The target was TusB from Pseudomonadota, a small subunit of a bacterial sulfurtransferase complex that relays sulfur for tRNA modification. The site was a largely hydrophobic surface formed by helices and neighbouring strands, with some acidic and polar residues alongside, and the binder was a nanobody (VHH).

Target sequence: MSILHTVNKSPFEKSSLDSCLSMAKEGSALLLIEDGIFAALKGTAKESQMKDASQKLKLYVLGPDLKARGMAEERVIEGVEVVDYAGFVDLAAAYDKVSAWV

Starting nanobody: QVQLQESGGGLVQPGGSLRLSCAASGFTSSRYVDSWVRQAPGEGREWVSSITSEDGDTYYADSVKGRFTIARDNVKNTLYLLMDSLKSDDTAVYYCARIEIGEDHILASWGQGTQVTVSS

Predicted complex (target, then binder):
């Protein structure tokens, strides 16, 4: 069973990301949405944790949510892929289940 | 969980028009993205168009831009795809999808599909 995980809360306010990363199995995907996009940015305390996570998970961030928060795509950590709404739909179709971490 | 039901597919000649409908019931979230996705025989799924719930912003695949229009009637809870200038390449099963983005959940729902055939 393949799972698309989502995290929508900032890792600087909630532990949702930590919980997700501890439980997600190799080969799963993680899509960062809403305030979760802050986990995807260079120069933050989460950068090394996210780089480590990219070794076993496919990591994505929702481009529209970056734009809504004034964040340029160039600020996204290498190893995290920016997706638009087409990509969001493709991910939702590619995985057996979506599991949201709040 | 939302239930989605497509309708309006059929056989049409090249250059013709069709309007697809997707009736939605069971809404639970204020933020969602509605999409049309199609699948031709022996092909993978191809994203066609999306519309956002917040701003009503629309997005289209290059292959349909200028010919197709996505729209939503919030009173009837119905998503539409207005297809003009149809070509044989548009032959496919068309699915509607809704990704609900709630405060504590993400839910992807799909319809059963409606067949569109463009043939002379």
């Amino acid at each position: 069973m393949s799972i698309l995980h989502t995290v929508n809360k900032s890792p600087f306010e909630k532990s949702s990301l930590d919980s997700c990363l501890s439980m997600a199995k190799e080969g799963s995907a993680l899509l960062l949405i809403e305030d979760g996009i802050f986990a995807a940015l260079k120069g933050t305390a989460k950068e090394s944790q996210m780089k480590d996570a990219s070794q076993k998970l496919k990591l994505y961030v929702l481009g529209p949510d970056l734009k809504a928060r004034g964040m340029a795509e160039e600020r996204v950590i290498e190893g995290v892929e920016v997706v638009d709404y087409a990509g969001f739909v493709d991910l939702a179709a590619a995985y057996d289940k979506v599991s949201a971490w709040v | 969980q939302v239930q989605l039901q497509e309708s309006g597919g059929g056989l049409v000649q090249p250059g013709g028009s069709l309007r697809l409908s997707c009736a939605a019931s069971g809404f639970t979230s204020s933020r969602y993205v509605d999409s049309w996705v199609r699948q031709a025989p022996g092909e993978g799924r191809e994203w066609v168009s999306s519309i956002t719930s917040e701003d009503g912003d629309t997005y289209y695949a290059d292959s349909v831009k200028g010919r197709f229009t996505i729209a939503r009637d919030n009173v009837k809870n119905t998503l539409y795809l207005l297809m003009d200038s149809l070509k044989s390449d548009d032959t496919a099963v068309y699915y509607c999808a809704r990704i609900e983005i709630g405060e504590d959940h993400i839910l992807a729902s799909w319809g059963q599909g409606t067949q569109v055939t463009v043939s002379s």

Residues were numbered sequentially along each chain, without an antibody numbering scheme. On the target, the site included helical Y85, A86, F88, V89, A92 and A93, strand residues T6, I33, V98 and A100, and the acidic pair E34 and D65. All structures and binding outcomes here were computational predictions, not experimental measurements.

In the starting model, binder R31 formed salt bridges with the acidic pair, and binder V33, T52 and Y59 gathered around target Y85. From CDR3, I99 lay against target F88, V89 and A92, I101 against F88, and I106 against T6 and V98. Framework W47 covered target A86 and V89, and framework W110 covered V89 and A93. Each mutant was built from and compared with the current lead, initially this design.

R31Y, in CDR1, ranked far worse than the starting nanobody. Arginine had paired its positive charge with target E34 and D65, whereas the tyrosine mutant could not be placed on the target with confidence. A neutral aromatic ring cannot form those salt bridges, which was the likely cause. The change was dropped.

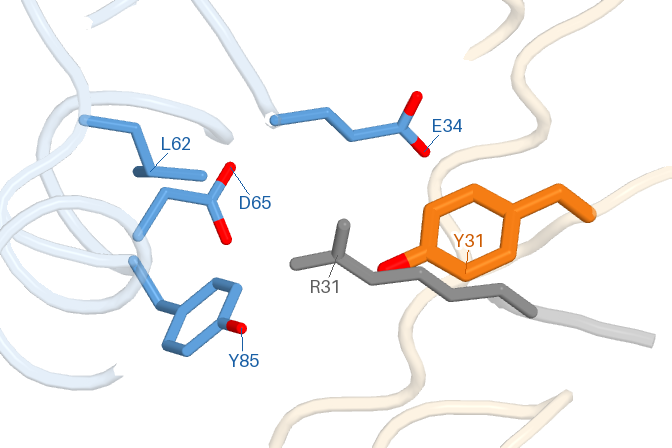
R31Y near target E34, L62, D65 and Y85, with the old side chain in gray, the new one in orange and target residues in blue. Dashes in these pictures mark polar contacts in a single prediction; the text counts only contacts that most of the models share.

E100D, in CDR3, was predicted to be advantageous. Neither glutamate nor aspartate kept a stable contact with the target, and neighbouring binder I99 lost its packing against target A92, so the contacts did not explain the gain. The shorter acid may have suited the shape of the loop. This mutant became the current lead.

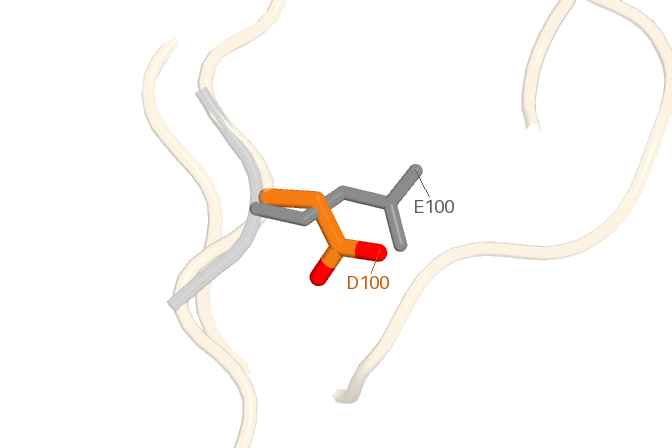
E100D, with no target residue near enough to be drawn.

For T52N, in CDR2, the predicted effect was negative. Threonine had rested against target Y85, and asparagine hydrogen-bonded to it instead, while binder D104 lost contact with target V102. A hydrogen bond has to repay the cost of pulling polar groups out of water, and this one apparently did not make up for the lost packing. T52 stayed.

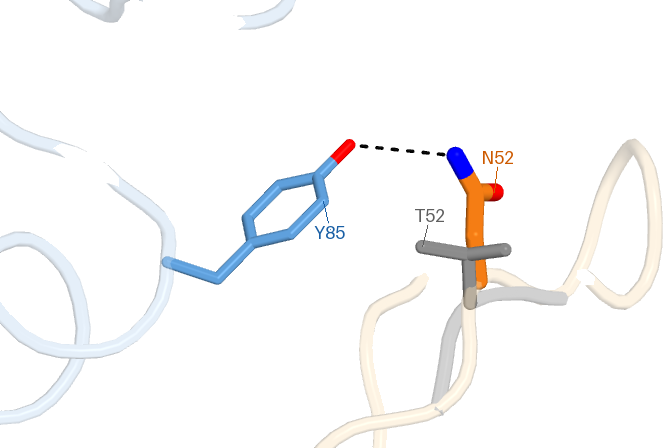
T52N beside target Y85.

S35V, at the end of CDR1, was expected to hurt badly. Serine had only grazed target V89, and with valine the model gave no reliable binding arrangement. Although a hydrophobic group might seem a natural partner for V89, the branched side chain may have needed more room than was available, or the serine hydroxyl may have mattered within the nanobody.

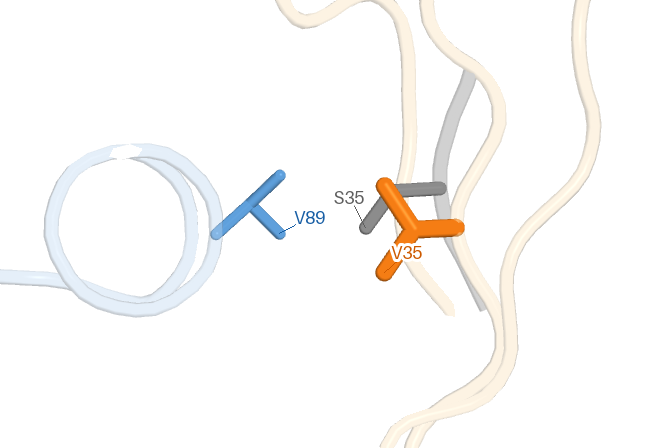
S35V beside target V89.

Predicted affinity decreased sharply with T52M. Threonine's contact with target Y85 gave way to a complex with no well-defined geometry. Both a polar amide and a long nonpolar chain had now fared worse here, suggesting that the compact shape of threonine mattered more than polarity alone.

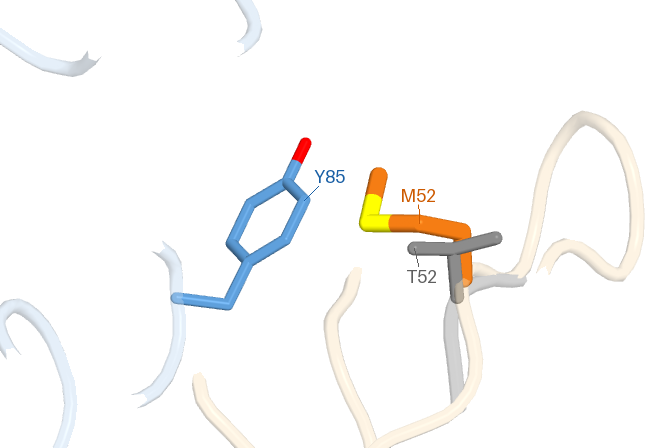
T52M shown with target Y85.

R31Y, this time made in the lead carrying D100, again ranked far worse. Arginine had still been bridging target E34 and D65, and the tyrosine version again lacked a dependable placement. The change in CDR3 had evidently not relieved the need for arginine in CDR1.

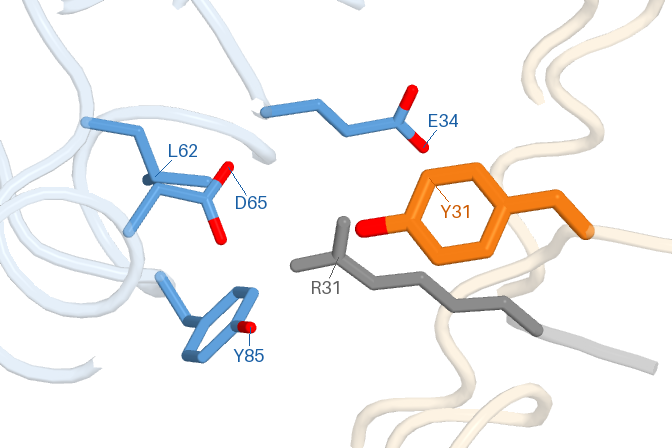
R31Y with target E34, L62, D65 and Y85.

S35D was predicted to be damaging. Aspartate packed against target V89, which serine had hardly reached, but this put a charged group next to a hydrocarbon side chain that could offer it no polar partner. Taken with the valine result, this suggested that enlarging residue 35 was unhelpful whether the addition was polar or not. Serine was kept.

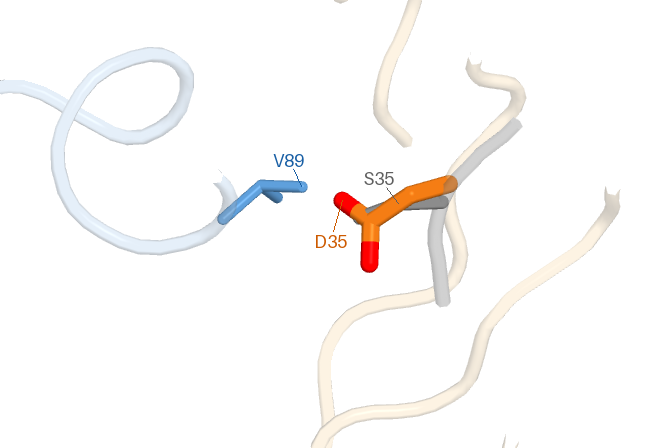
S35D next to target V89.

The predicted effect of A108W, in CDR3, was strongly negative. Alanine had made only glancing contact with target A92, and the tryptophan mutant found no convincing position on the target. The large indole probably could not be accommodated, since a light contact need not mean that there is an empty pocket to fill.

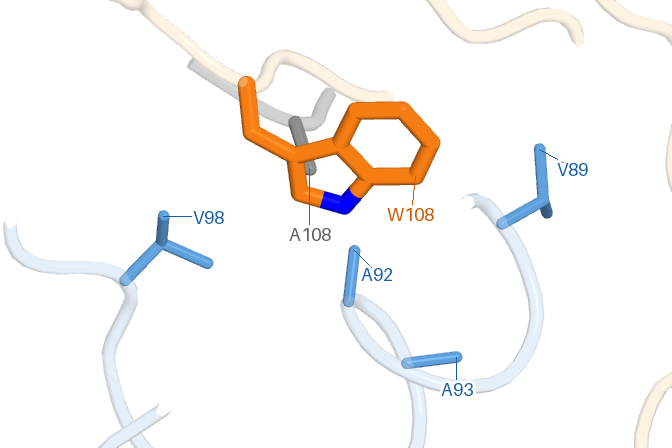
A108W among target V89, A92, A93 and V98.

R31H was expected to hurt greatly. In place of the arginine salt bridges to target E34 and D65, the model offered only an uncertain complex. Histidine is shorter than arginine and mostly uncharged at neutral pH, so like tyrosine it probably lacked the combination of reach and charge suited to the two carboxylates.

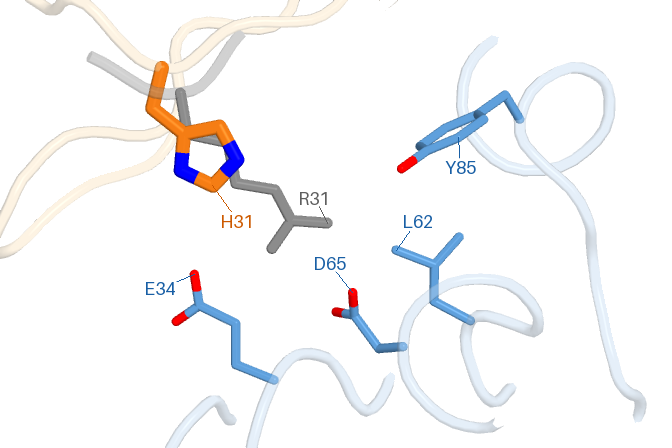
R31H, laid onto the earlier design's pose, with target E34, L62, D65 and Y85.

With I106V, in CDR3, predicted affinity increased substantially. Isoleucine had contacted target T6, I33 and V98 in the current lead. Valine kept T6 and V98, gave up I33, and picked up F88 and A100. Elsewhere, binder R31 gained a hydrogen bond to target Y85, and framework R45 both packed against target A93 and hydrogen-bonded to its backbone.

Valine retains the branched, hydrophobic character of isoleucine with one carbon fewer. The distant gains suggested that this trimming let the whole nanobody settle more favorably. The mutant, carrying E100D+I106V, became the current lead.

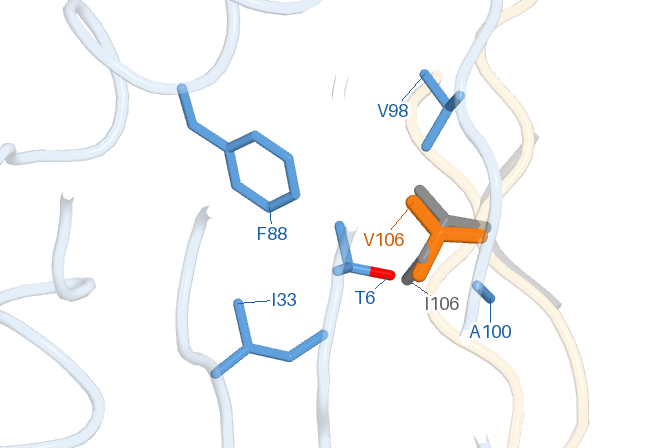
I106V among target T6, I33, F88, V98 and A100.

V33I, in CDR1 of the binder, was predicted to be tolerated, ranking about level with the current lead. Isoleucine leaned on target Y85 as valine had. However, binder R31 lost its hydrogen bond to Y85, the backbone of binder E103 lost one to target N8, and binder V106 moved off target F88. The extra carbon seemed to fit without net benefit, and the change was not adopted from this mutant.

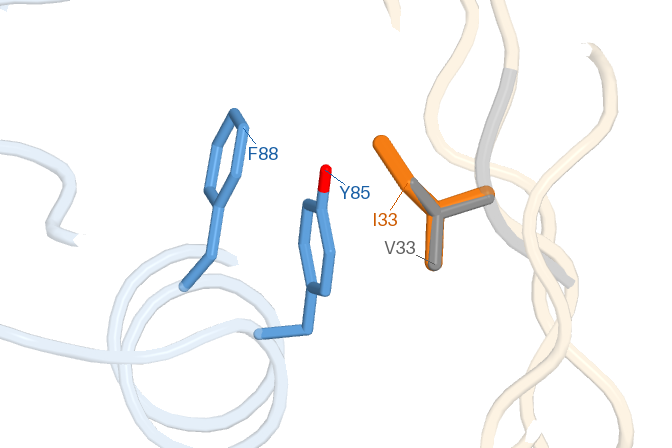
Binder V33I beside target Y85 and F88.

H105Y, in CDR3, ranked far worse. Histidine had just brushed target A100, and tyrosine made no lasting contact. The hydrogen bond from binder R31 to target Y85 disappeared, as did the packing of binder S35 on target V89 and of binder V106 on target F88. The larger ring may have shifted the loop and the seating of the nanobody, although similar losses had cost little with V33I, so the contacts explained the drop only in part.

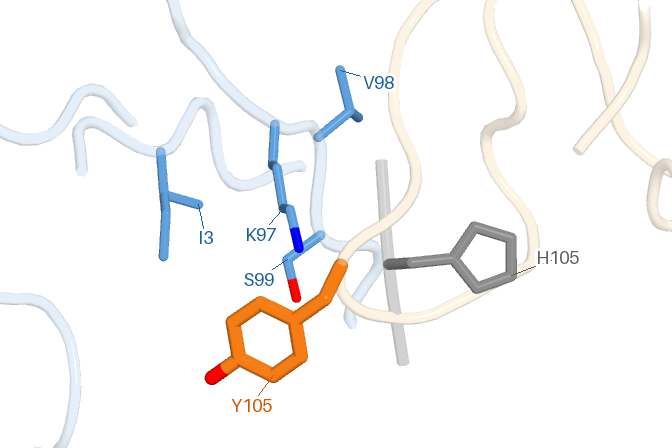
H105Y, with the old binder laid onto the new pose, near target I3, K97, V98 and S99.

T52N+Y59N+H105Y was predicted to be severely damaging. Binder T52 and Y59 had both packed against target Y85, and H105 had lightly touched target A100, but no trustworthy complex emerged for the mutant. T52N and H105Y had each been unfavorable alone, so the result said little about Y59N itself.

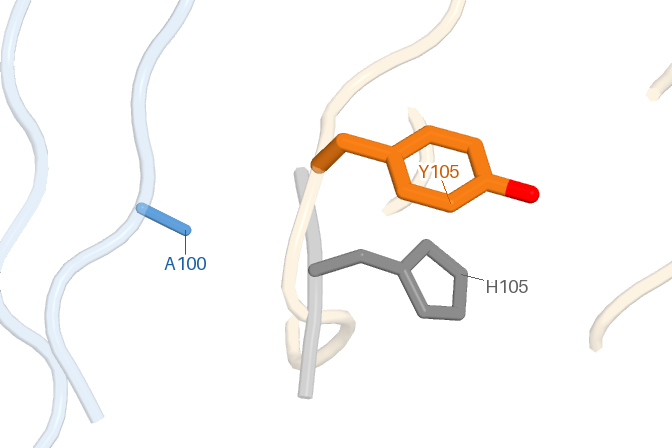
H105Y in the combined mutant, laid onto the earlier design's pose, beside target A100.

Y59P, in CDR2, ranked worse than the current lead. Tyrosine had lain against target Y85, whereas proline held no consistent contact. Loss of the aromatic surface was the simplest explanation, though proline also restricts the backbone and removes its amide hydrogen. Y59 was retained.

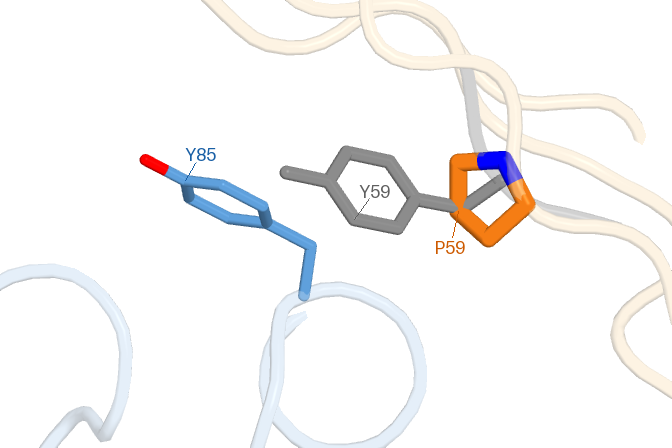
Y59P near target Y85.

For T52L+G102I+V106A, predicted affinity decreased steeply. In the current lead, T52 met target Y85, G102 skimmed target N8, and V106 sat against target T6, F88, V98 and A100. The mutant could not be positioned reliably. Added bulk at binder positions 52 and 102, lost glycine flexibility and too little hydrophobic surface at 106 were all plausible causes, but their effects could not be separated.

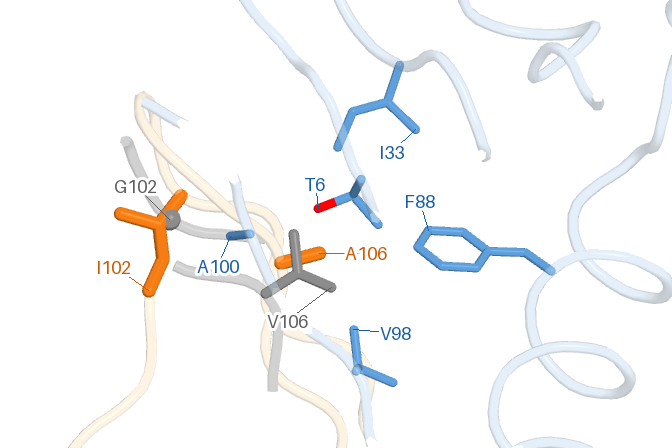
V106A and G102I, with target T6, I33, F88, V98 and A100.

S35L had a strongly negative predicted effect. Serine was by now packing against target V89, and replacing it with leucine left the binding geometry unresolved. Valine, aspartate and leucine had all ranked below serine, consistent with a tight space suited to a small, uncharged side chain.

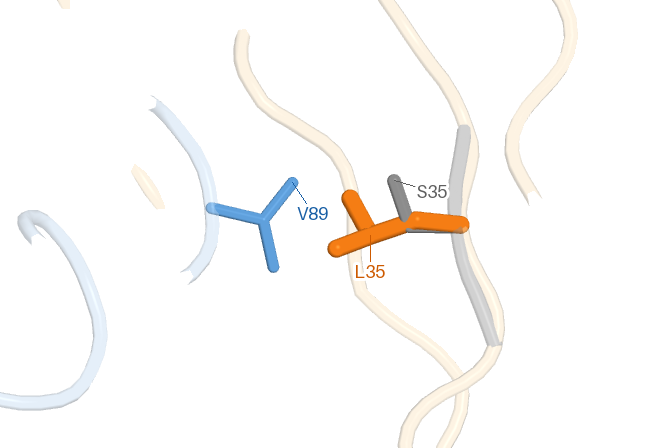
S35L, laid onto the earlier design's pose, beside target V89.

S30R+Y32I+V33I, all in CDR1, was expected to help. Binder S30 had lacked a steady partner, whereas R30 formed a salt bridge with target E34. Residue 32 made no stable contact as either tyrosine or isoleucine. Binder I33 kept the contact with target Y85 and extended to F88, while binder I101 gained contact with the target's own I33. Against this, binder S35 and V106 lost their packing on target V89 and F88 respectively, and binder E103 lost its backbone hydrogen bond to target N8.

Since V33I alone had been neutral, the added positive charge was an attractive explanation, but neither S30R nor Y32I was tested singly, and the changes may have worked together. All three were carried into the current lead.

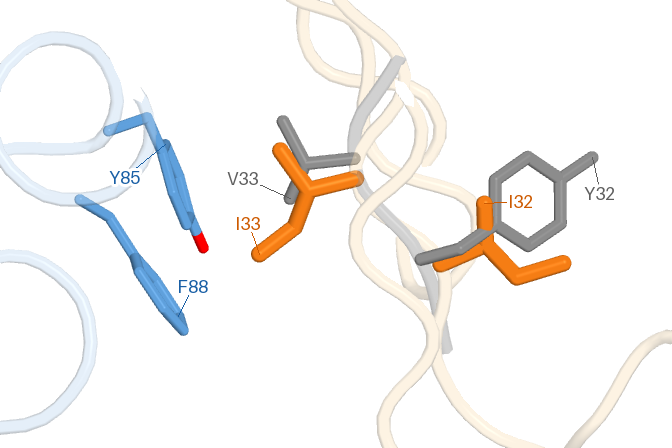
Binder V33I and Y32I, with target Y85 and F88.

R30K+R31G+I101L ranked far worse. Binder R30 had bridged to target E34, and R31 had packed against E34, paired with both E34 and D65, and hydrogen-bonded to target Y85. Neither K30 nor G31 maintained any contact, even though lysine kept the positive charge. Binder L101 still met target F88 but no longer reached target I33. Removal of R31 was the likeliest cause, given the earlier replacements there, although the other changes may have contributed. The mutant was set aside.

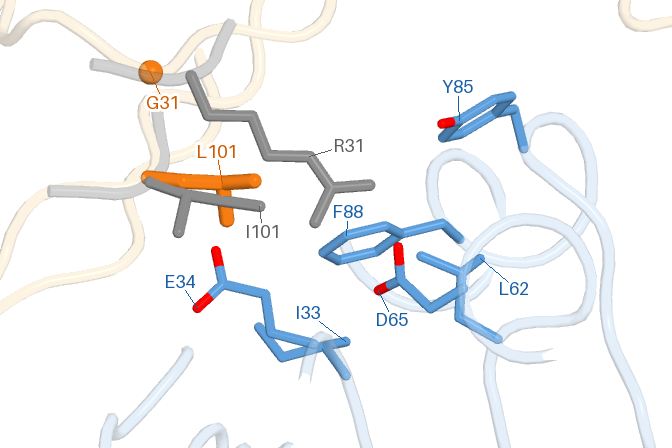
I101L and R31G, with target I33, E34, L62, D65, Y85 and F88.

S50A+Y59A+V106Y was predicted to be highly damaging. In CDR2, serine 50 had been at the fringe of target Y85 and V89, and alanine packed against Y85. Binder A59, however, scarcely reached the Y85 ring that tyrosine had covered, and binder R31 lost its hydrogen bond to that residue. At binder position 106, tyrosine contacted target F88 and V98, where valine had contacted V98 and A100. Lost aromatic packing at 59 and excess bulk at 106 both agreed with earlier results, but neither was isolated here. The current lead was unchanged.

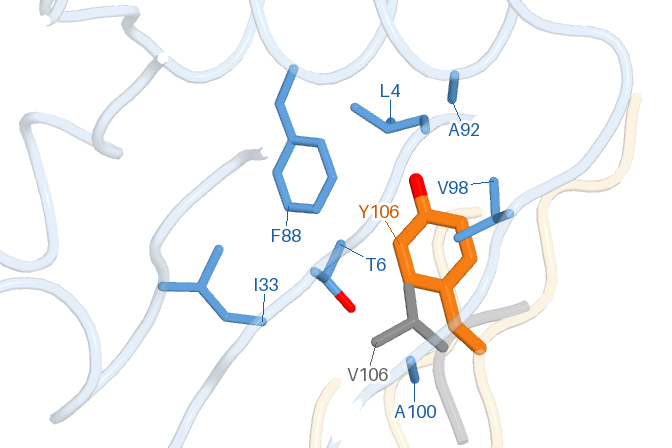
V106Y among target L4, T6, I33, F88, A92, V98 and A100.

The best design overall was S30R+Y32I+V33I+E100D+I106V, which ranked far better than the starting nanobody and had a confidently predicted interface.

Final nanobody: QVQLQESGGGLVQPGGSLRLSCAASGFTSRRIIDSWVRQAPGEGREWVSSITSEDGDTYYADSVKGRFTIARDNVKNTLYLLMDSLKSDDTAVYYCARIDIGEDHVLASWGQGTQVTVSS

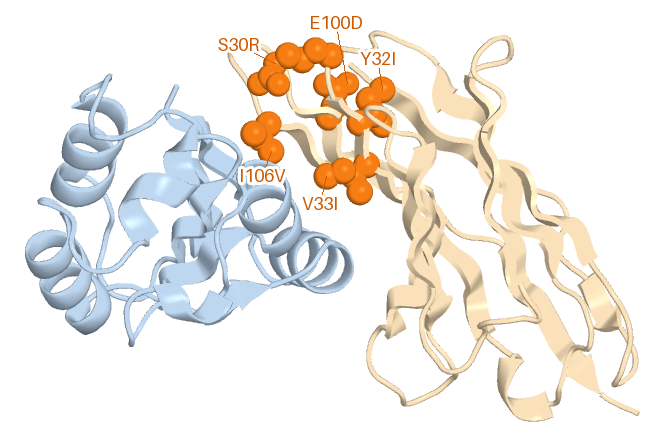
The whole final complex, with the target in pale blue, the binder in pale orange and side chains that differ from the start as orange spheres.

Taken together, the predictions favored a binder that brought long, positively charged side chains to the target's acidic pair and closely fitted hydrophobic ones to the surface beside it. Binder R31 engaged target E34, D65 and Y85, and R30 joined it at E34 as part of a favorable combination. Around target Y85, the preferred binder residues were compact threonine at 52, tyrosine at 59, and valine or isoleucine at 33. Binder I99 and I101 between them covered target F88, V89 and I33, while framework R45, W47 and W110 covered target A86, V89 and A93, though none of these was probed alone. Valine was much preferred to isoleucine at binder position 106, facing target V98 and A100, and aspartate was preferred to glutamate at binder position 100 despite making no steady contact.

The predictions argued against replacing binder R31 with a neutral residue, removing the ring of Y59, or enlarging S35, T52, H105 or A108. Within this hydrophobic interface, they generally favored a close fit over a larger side chain.